Scientist: An arginine stands out in this site, on a loop beside a helix rich in acidic side chains. The target is the exodeoxyribonuclease 7 small subunit from Corynebacterium nuruki.

Target sequence: MTEPTQQQTFRPLDDLSYEQARDELVEVVKILELGQMSLDESLRYWERGEELAAYCGRYLDGASKKVEEALARRDGEGQGREQGPEQGQA

Starting nanobody: QVQLQESGGGLVQAGGSLRLSCAASERTSNLIAMGWFRQAPGREREFLAQIRLLTDSTYYAESVKDRTTISRDNAKNTVYLEMNNLNADDTGIYFCAASPIIPYDNAEEYDYWGQGTQVTVSS

Predicted complex (target, then binder):
């Protein structure tokens, strides 16, 4: 039975950067490995871990697609011109 | 029960530095993070810095990140705050805070608090 006055303490995923979410996922795993919490607390951390993993996965899928698109554009340029040390960024 | 004790406060000259420490009690095995807040008179409590005790990741408020360092002594559950180039706006009560959960910059995310140490910056 859950006390209705106890409320969620986790930061909403929309307020996290990818790096924050990745770091929190690592922390959640370490907390669960310690095993020094009640079943109810463990379930809350399990749920949080699942949410973080899904968030990180969606982020990485989006990044992977951007890389694939960039590589396709470079193939369209023809001869395997390498990305050298580039002076102008933008 | 976790008990936090700040030390190192006092009078500091403008342009100088503060170095604060926060010792956590011997029964700190379940802490996940420790951090620092401050409160000037008539203002809300302001997040400064936090360190994650399992990963050593550090987080800083944007307003102070260029002159602030949080660090810890692995063996002693002691966390340190160093802030340089102080000015009058840095005057206030500095609080150590700790959490057995994963916190960020909201004071409500921290369960344990020290009594605070006064830092006064003079011209």

Colleague: That is target R11, numbering sequentially along each chain, and it forms salt bridges with binder D105 and E109. All structures and binding effects here are computed, not measured. Each design mutates the baseline, our best nanobody so far.

Scientist: Does I32→D/D105→E, in CDR1 and CDR3, improve complementarity?

Colleague: No, predicted binding worsens. I32 rests on target I31 and D105 pairs with R11, but the mutant has no reliable pose. A charge beside I31 may be costly, though the longer acid could also contribute.

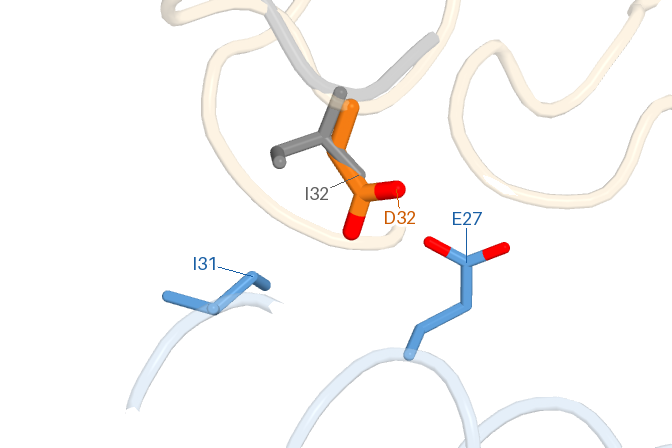
I32→D near target E27 and I31, with old side chains gray, new ones orange and target residues blue. In every panel, a dashed line is a polar contact in that particular model; the discussion ignores those that don't recur across predictions.

Scientist: How would you classify I32→W alone?

Colleague: Neutral, by prediction. Tryptophan keeps target I31, adds Q8, F10, E24, E27 and Y45, and hydrogen-bonds to the T9 backbone. But the pose shifts and binder Y104 loses its bond to target E24, so gains and losses may cancel.

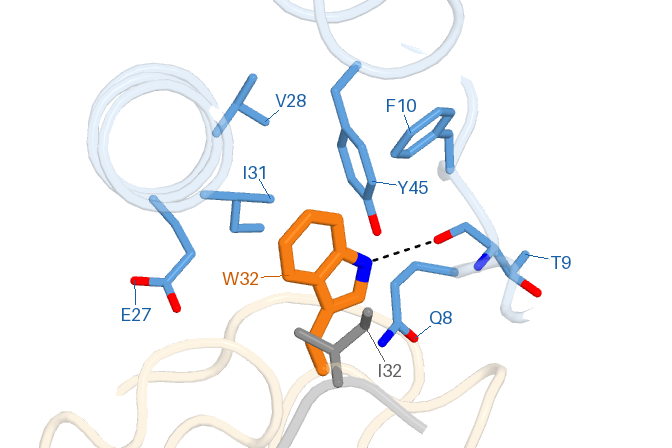
I32→W among target Q8, F10, I31 and Y45.

Scientist: Is L54→E in CDR2 an improvement?

Colleague: No, a predicted regression. Leucine lies against target K30, and glutamate leaves no dependable pose. It could in principle pair with that lysine, but nearby target E27 may repel it.

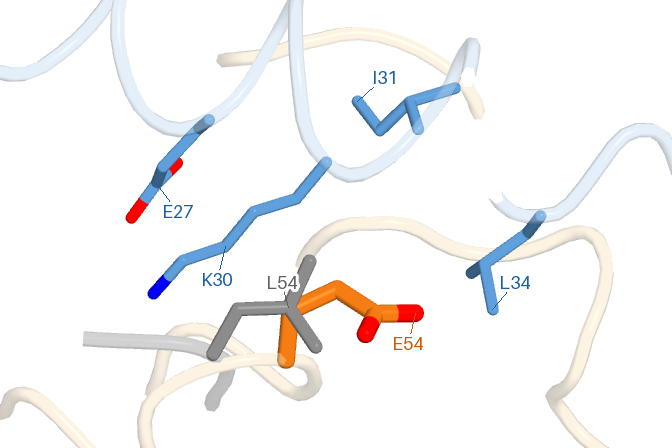
L54→E near target E27, K30 and I31.

Scientist: Does R52→N/L54→F in CDR2 compromise recognition?

Colleague: Yes, severely in the model. R52 only grazes target E27 while L54 meets K30, and the mutant finds no convincing pose. Lost charge or added bulk could be responsible.

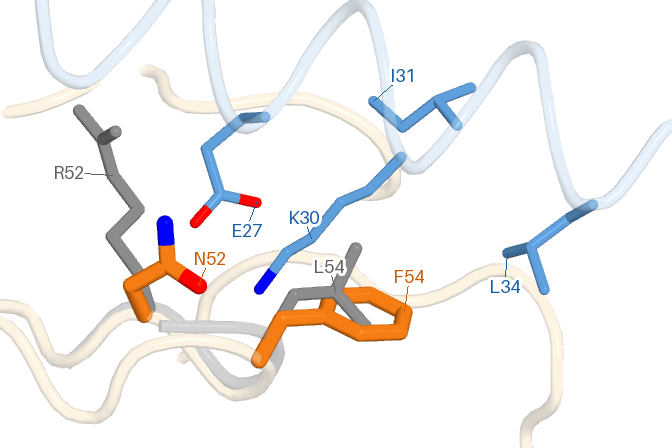
R52→N/L54→F near target E27, K30 and I31.

Scientist: Does Y104→G/E109→W in CDR3 improve the fit?

Colleague: No, computed binding weakens. Y104 contacts target R11, L16 and Q20 and bonds to E24, while E109 pairs with R11. Removing both ring and charge leaves the pose uncertain.

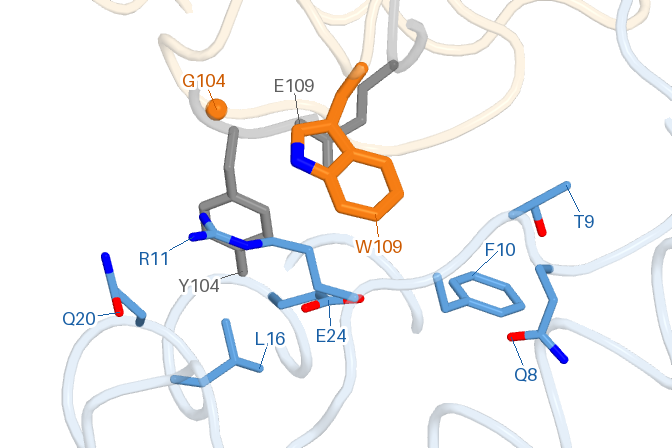
Y104→G/E109→W near target R11, L16, Q20 and E24.

Scientist: Is P100→K in CDR3 enhancing, neutral or detrimental?

Colleague: Enhancing, the prediction says, and it enters the baseline. Proline hardly reaches target Y45, whereas the lysine's backbone hydrogen-bonds to it. The benefit may come from a freer backbone more than from charge.

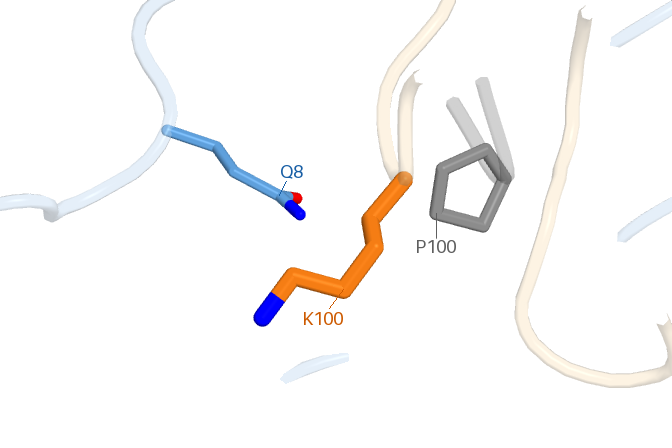
P100→K near target Q8.

Scientist: Does I32→L/I102→V, in CDR1 and CDR3, bind better?

Colleague: Neither better nor worse, as modelled. L32 keeps target I31 and adds Y45, while the shorter V102 keeps E24 and E27 but loses I31. These conservative swaps may offset each other, and the baseline stays.

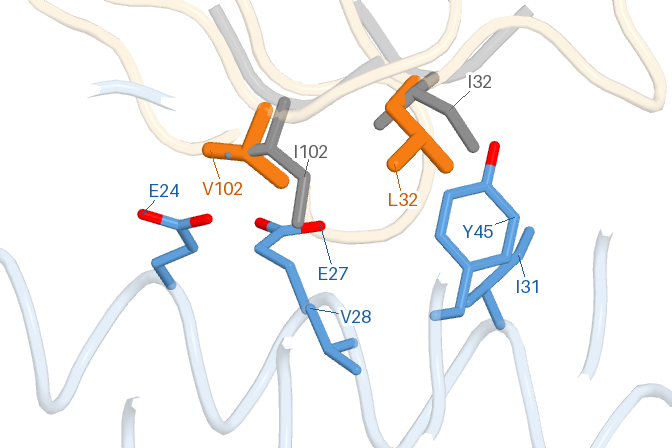
I32→L/I102→V near target E24, E27, I31 and Y45.

Scientist: Does Y59→R in CDR2 hurt recognition?

Colleague: No, predicted recognition is unaffected. Tyrosine hydrogen-bonds to target D23, whereas arginine only brushes it, forming no salt bridge. That bond appears dispensable here.

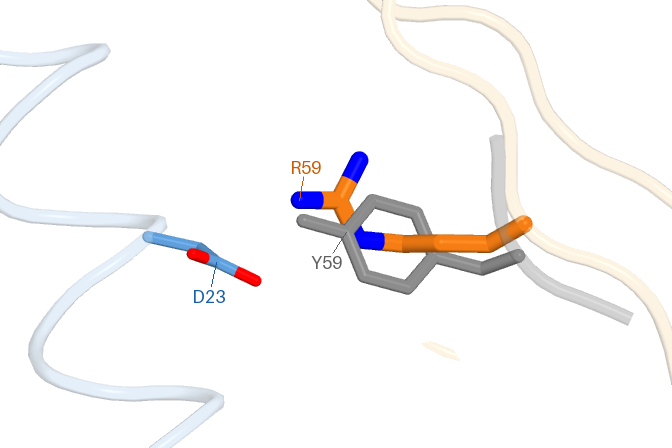
Y59→R beside target D23.

Scientist: Does P103→V/D111→N in CDR3 improve complementarity?

Colleague: Yes, predicted binding improves greatly, making this the baseline. Position 103 has no lasting contact either way. D111 skims target Q8, whereas N111 settles against Q6, as does binder I101. Binder K100 loses its bond to target Y45, and binder T55 its bond to E27. Shedding a charge near an acidic target or relaxing the loop might help, but neither mutation is isolated.

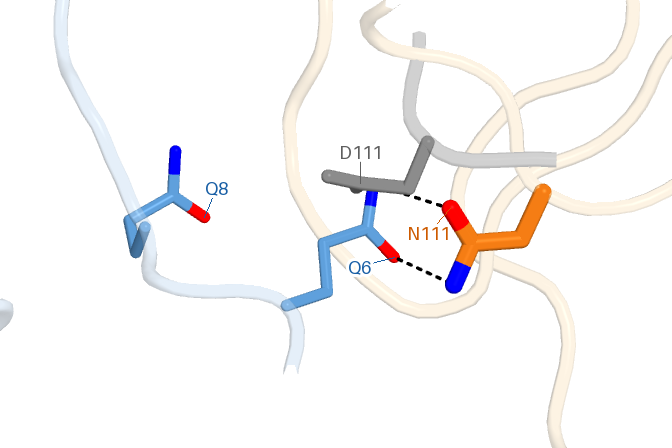
D111→N near target Q6 and Q8.

Scientist: How does N30→G in CDR1 classify?

Colleague: Detrimental, by prediction. Neither residue holds a target contact, yet the pose moves, taking binder L54 off K30 and binder I101 and N111 off Q6. Glycine may loosen a loop that supports the interface indirectly.

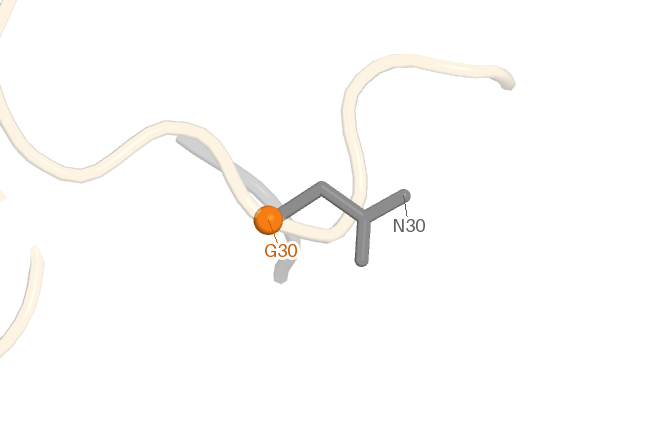
N30→G, with no target residue close enough to draw.

Scientist: Is L54→P/Y104→Q, in CDR2 and CDR3, an improvement?

Colleague: No, a large predicted regression. Proline keeps target I31 but loses leucine's packing and backbone bond with K30. Glutamine still bonds to target E24 but gives up tyrosine's hold on F10 and the R11 backbone. The pose shifts, and the E24 bond evidently cannot rescue the pair.

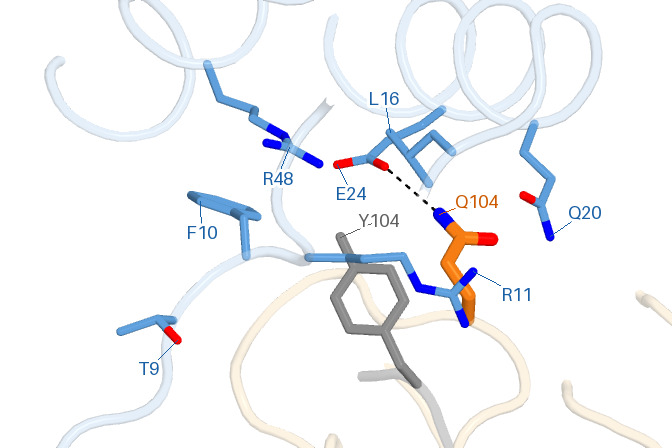
Y104→Q near target F10, R11, L16 and E24.

Scientist: Does V103→M/E109→D in CDR3 compromise recognition?

Colleague: Yes, in the model. Position 103 still has no stable contact. E109's backbone bonds to target Q6, whereas D109 merely grazes Q8, and binder D105 loses its salt bridge with R11. Those losses may explain the decline.

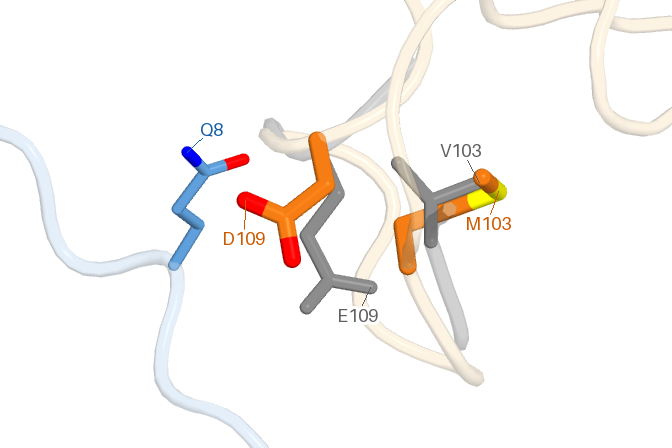
V103→M/E109→D near target Q8.

Scientist: Does I102→R/Y104→T in CDR3 improve the fit?

Colleague: No, computed binding falls sharply. I102 lies across target E24, E27 and I31, and Y104 covers F10 and R11. The mutant has no trustworthy pose, suggesting that a charge suited to those glutamates cannot replace so much packing.

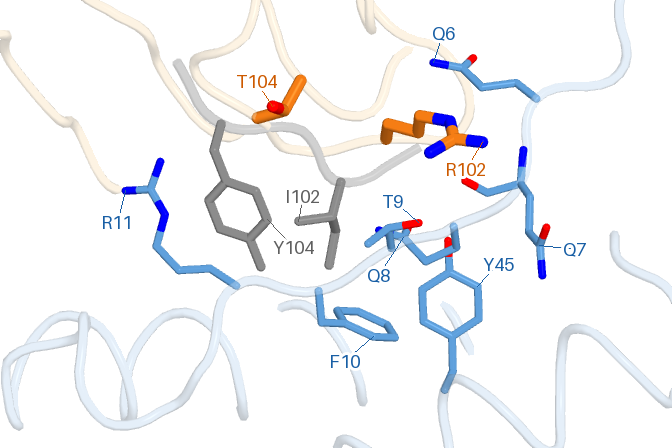
I102→R/Y104→T near target Q8, F10, R11 and Y45.

Scientist: How would you classify S99→H/Y104→F in CDR3?

Colleague: Strongly detrimental, by prediction. Histidine presses on target Q6, which serine only skims, and binder N111 loses that contact. Phenylalanine keeps target R11 but loses F10 and both of tyrosine's hydrogen bonds. The hydroxyl probably matters, though histidine may share the blame.

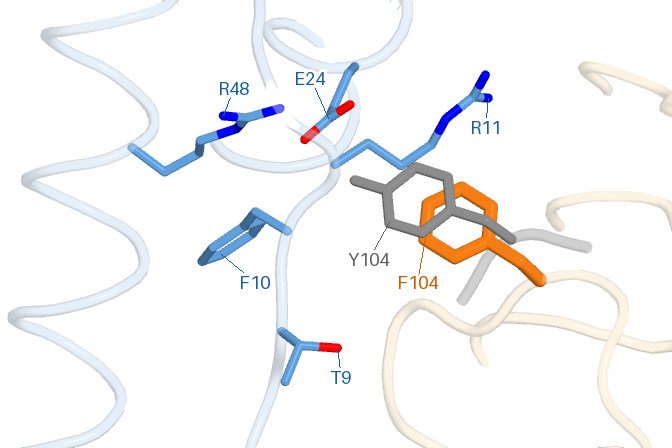
Y104→F near target F10, R11 and E24.

Scientist: Does S57→K/S99→R, in CDR2 and CDR3, bind better?

Colleague: No, it is predicted to bind worse. K57 touches target D23 without serine's hydrogen bond. R99 remains marginal at target Q6, while binder I101 and N111 both leave it. Neither positive charge earns a salt bridge.

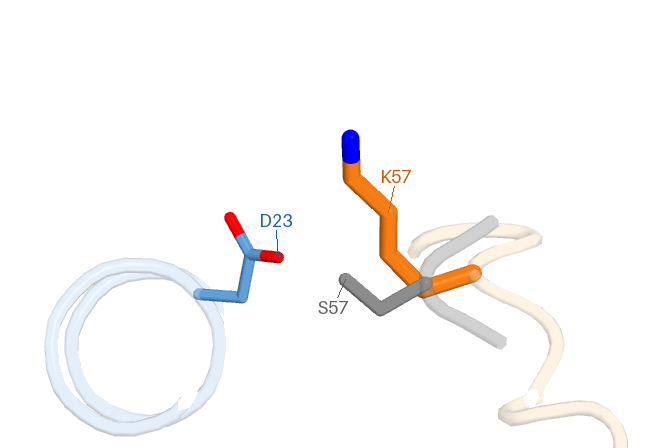
S57→K beside target D23.

Scientist: Does S57→G/I101→Q, in CDR2 and CDR3, impair recognition?

Colleague: No, modelled recognition holds level. Glycine gives up the bond to target D23, but binder T55 makes one instead. Q101 keeps isoleucine's contact with target Q8 and trades packing on Q6 for a bond to its backbone. Such compensation may explain the tie, and the baseline stands.

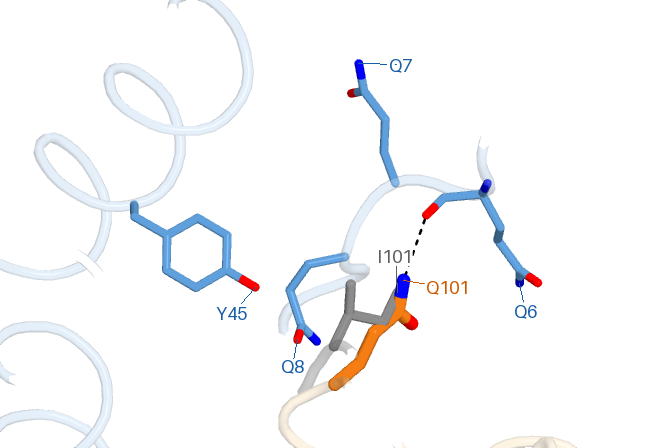
I101→Q near target Q6, Q7 and Q8.

Scientist: Does Y59→I/I102→Q, in CDR2 and CDR3, improve complementarity?

Colleague: No, predicted binding worsens. Position 59 loses target Q20. Q102 keeps only E24, losing target E27, I31 and the backbone bond to Q8, and the pose shifts. Since position 59 tolerates arginine, I suspect the polar residue at 102.

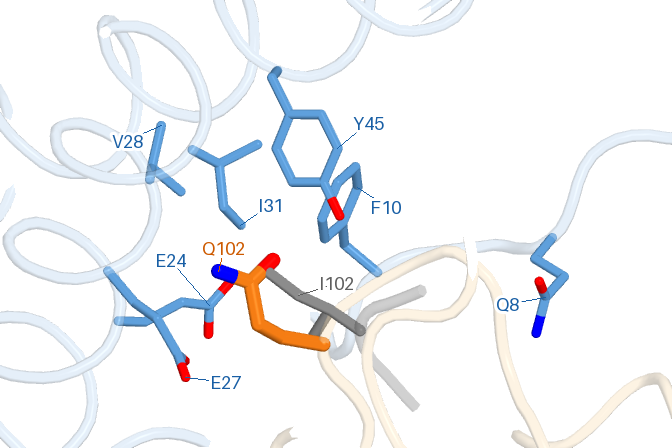
I102→Q near target E24, E27 and I31.

Scientist: How does S29→L/T55→A, in CDR1 and CDR2, classify?

Colleague: Enhancing, by prediction, so it becomes the baseline. Position 29 has no persistent contact before or after. T55 touches target V26 and E27, while A55 touches D23 and E27. Binder L54 gains E27, Y59 bonds to the target's E19 backbone, and binder E109 regains its R11 salt bridge. Alanine may let CDR2 sit closer, but L29 could contribute indirectly.

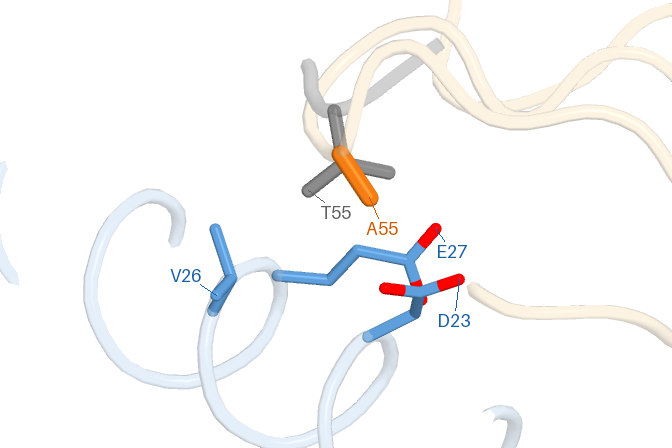
T55→A near target D23, V26 and E27.

Scientist: Is R52→T/L54→V in CDR2 an improvement?

Colleague: No, a large predicted regression. T52 reduces arginine's salt bridge with target E27 to a hydrogen bond. V54 still touches target K30 and I31 and adds L34, but its backbone bond moves from K30 to E27. The pose shifts, and binder A55 and S57 lose target D23, so CDR2 seems to seat less well.

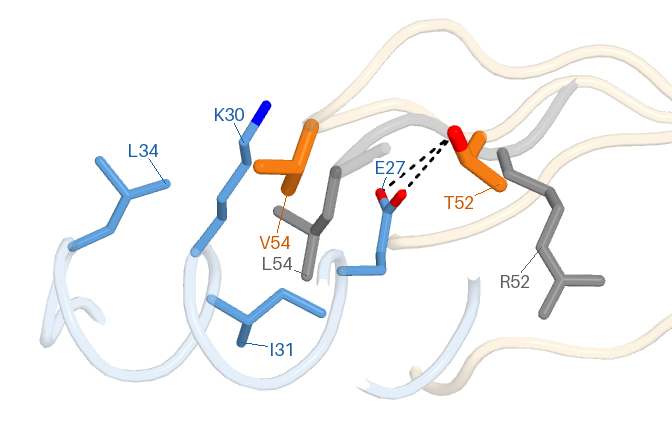
R52→T/L54→V near target E27, K30, I31 and L34.

Scientist: Which design is best overall?

Colleague: The one carrying S29→L/T55→A/P100→K/P103→V/D111→N. It has a confidently modelled interface and is predicted to bind far better than the start.

Its sequence: QVQLQESGGGLVQAGGSLRLSCAASERTLNLIAMGWFRQAPGREREFLAQIRLLADSTYYAESVKDRTTISRDNAKNTVYLEMNNLNADDTGIYFCAASKIIVYDNAEEYNYWGQGTQVTVSS

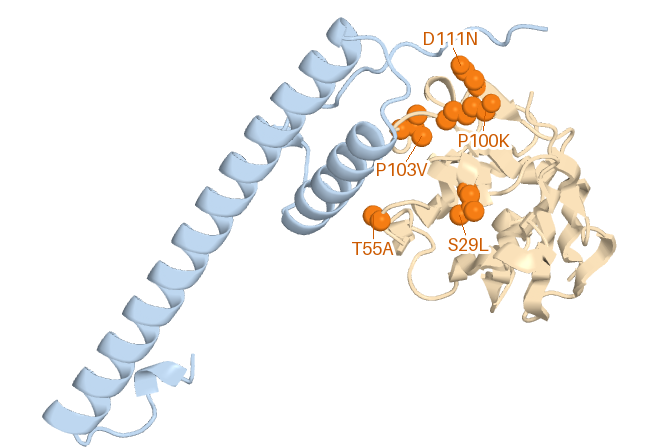
The final complex, with the target pale blue, the binder pale orange and changed side chains as orange spheres.

Scientist: So what does this target want from a binder?

Colleague: Along its helix, the predictions favor nonpolar side chains at binder 32, 54 and 102, meeting I31 and its neighbors, with leucine preferred at 54. They also favor binder R52 paired with target E27, and a small residue at 55.

Toward the target's loop, they favor binder Y104, packing on F10 and R11 while bonding to E24, and the acidic D105 and E109 around R11. Neutral N111 near target Q6 and replacements for the prolines at 100 and 103 accompany the gains. Binder 59 and 101 look more tolerant.

The predictions discourage acids at 32 or 54, polar residues at 102, glycine at 30, bulk at 99, and replacing R52 or Y104. Most of that evidence comes from paired mutations, so individual blame remains an inference.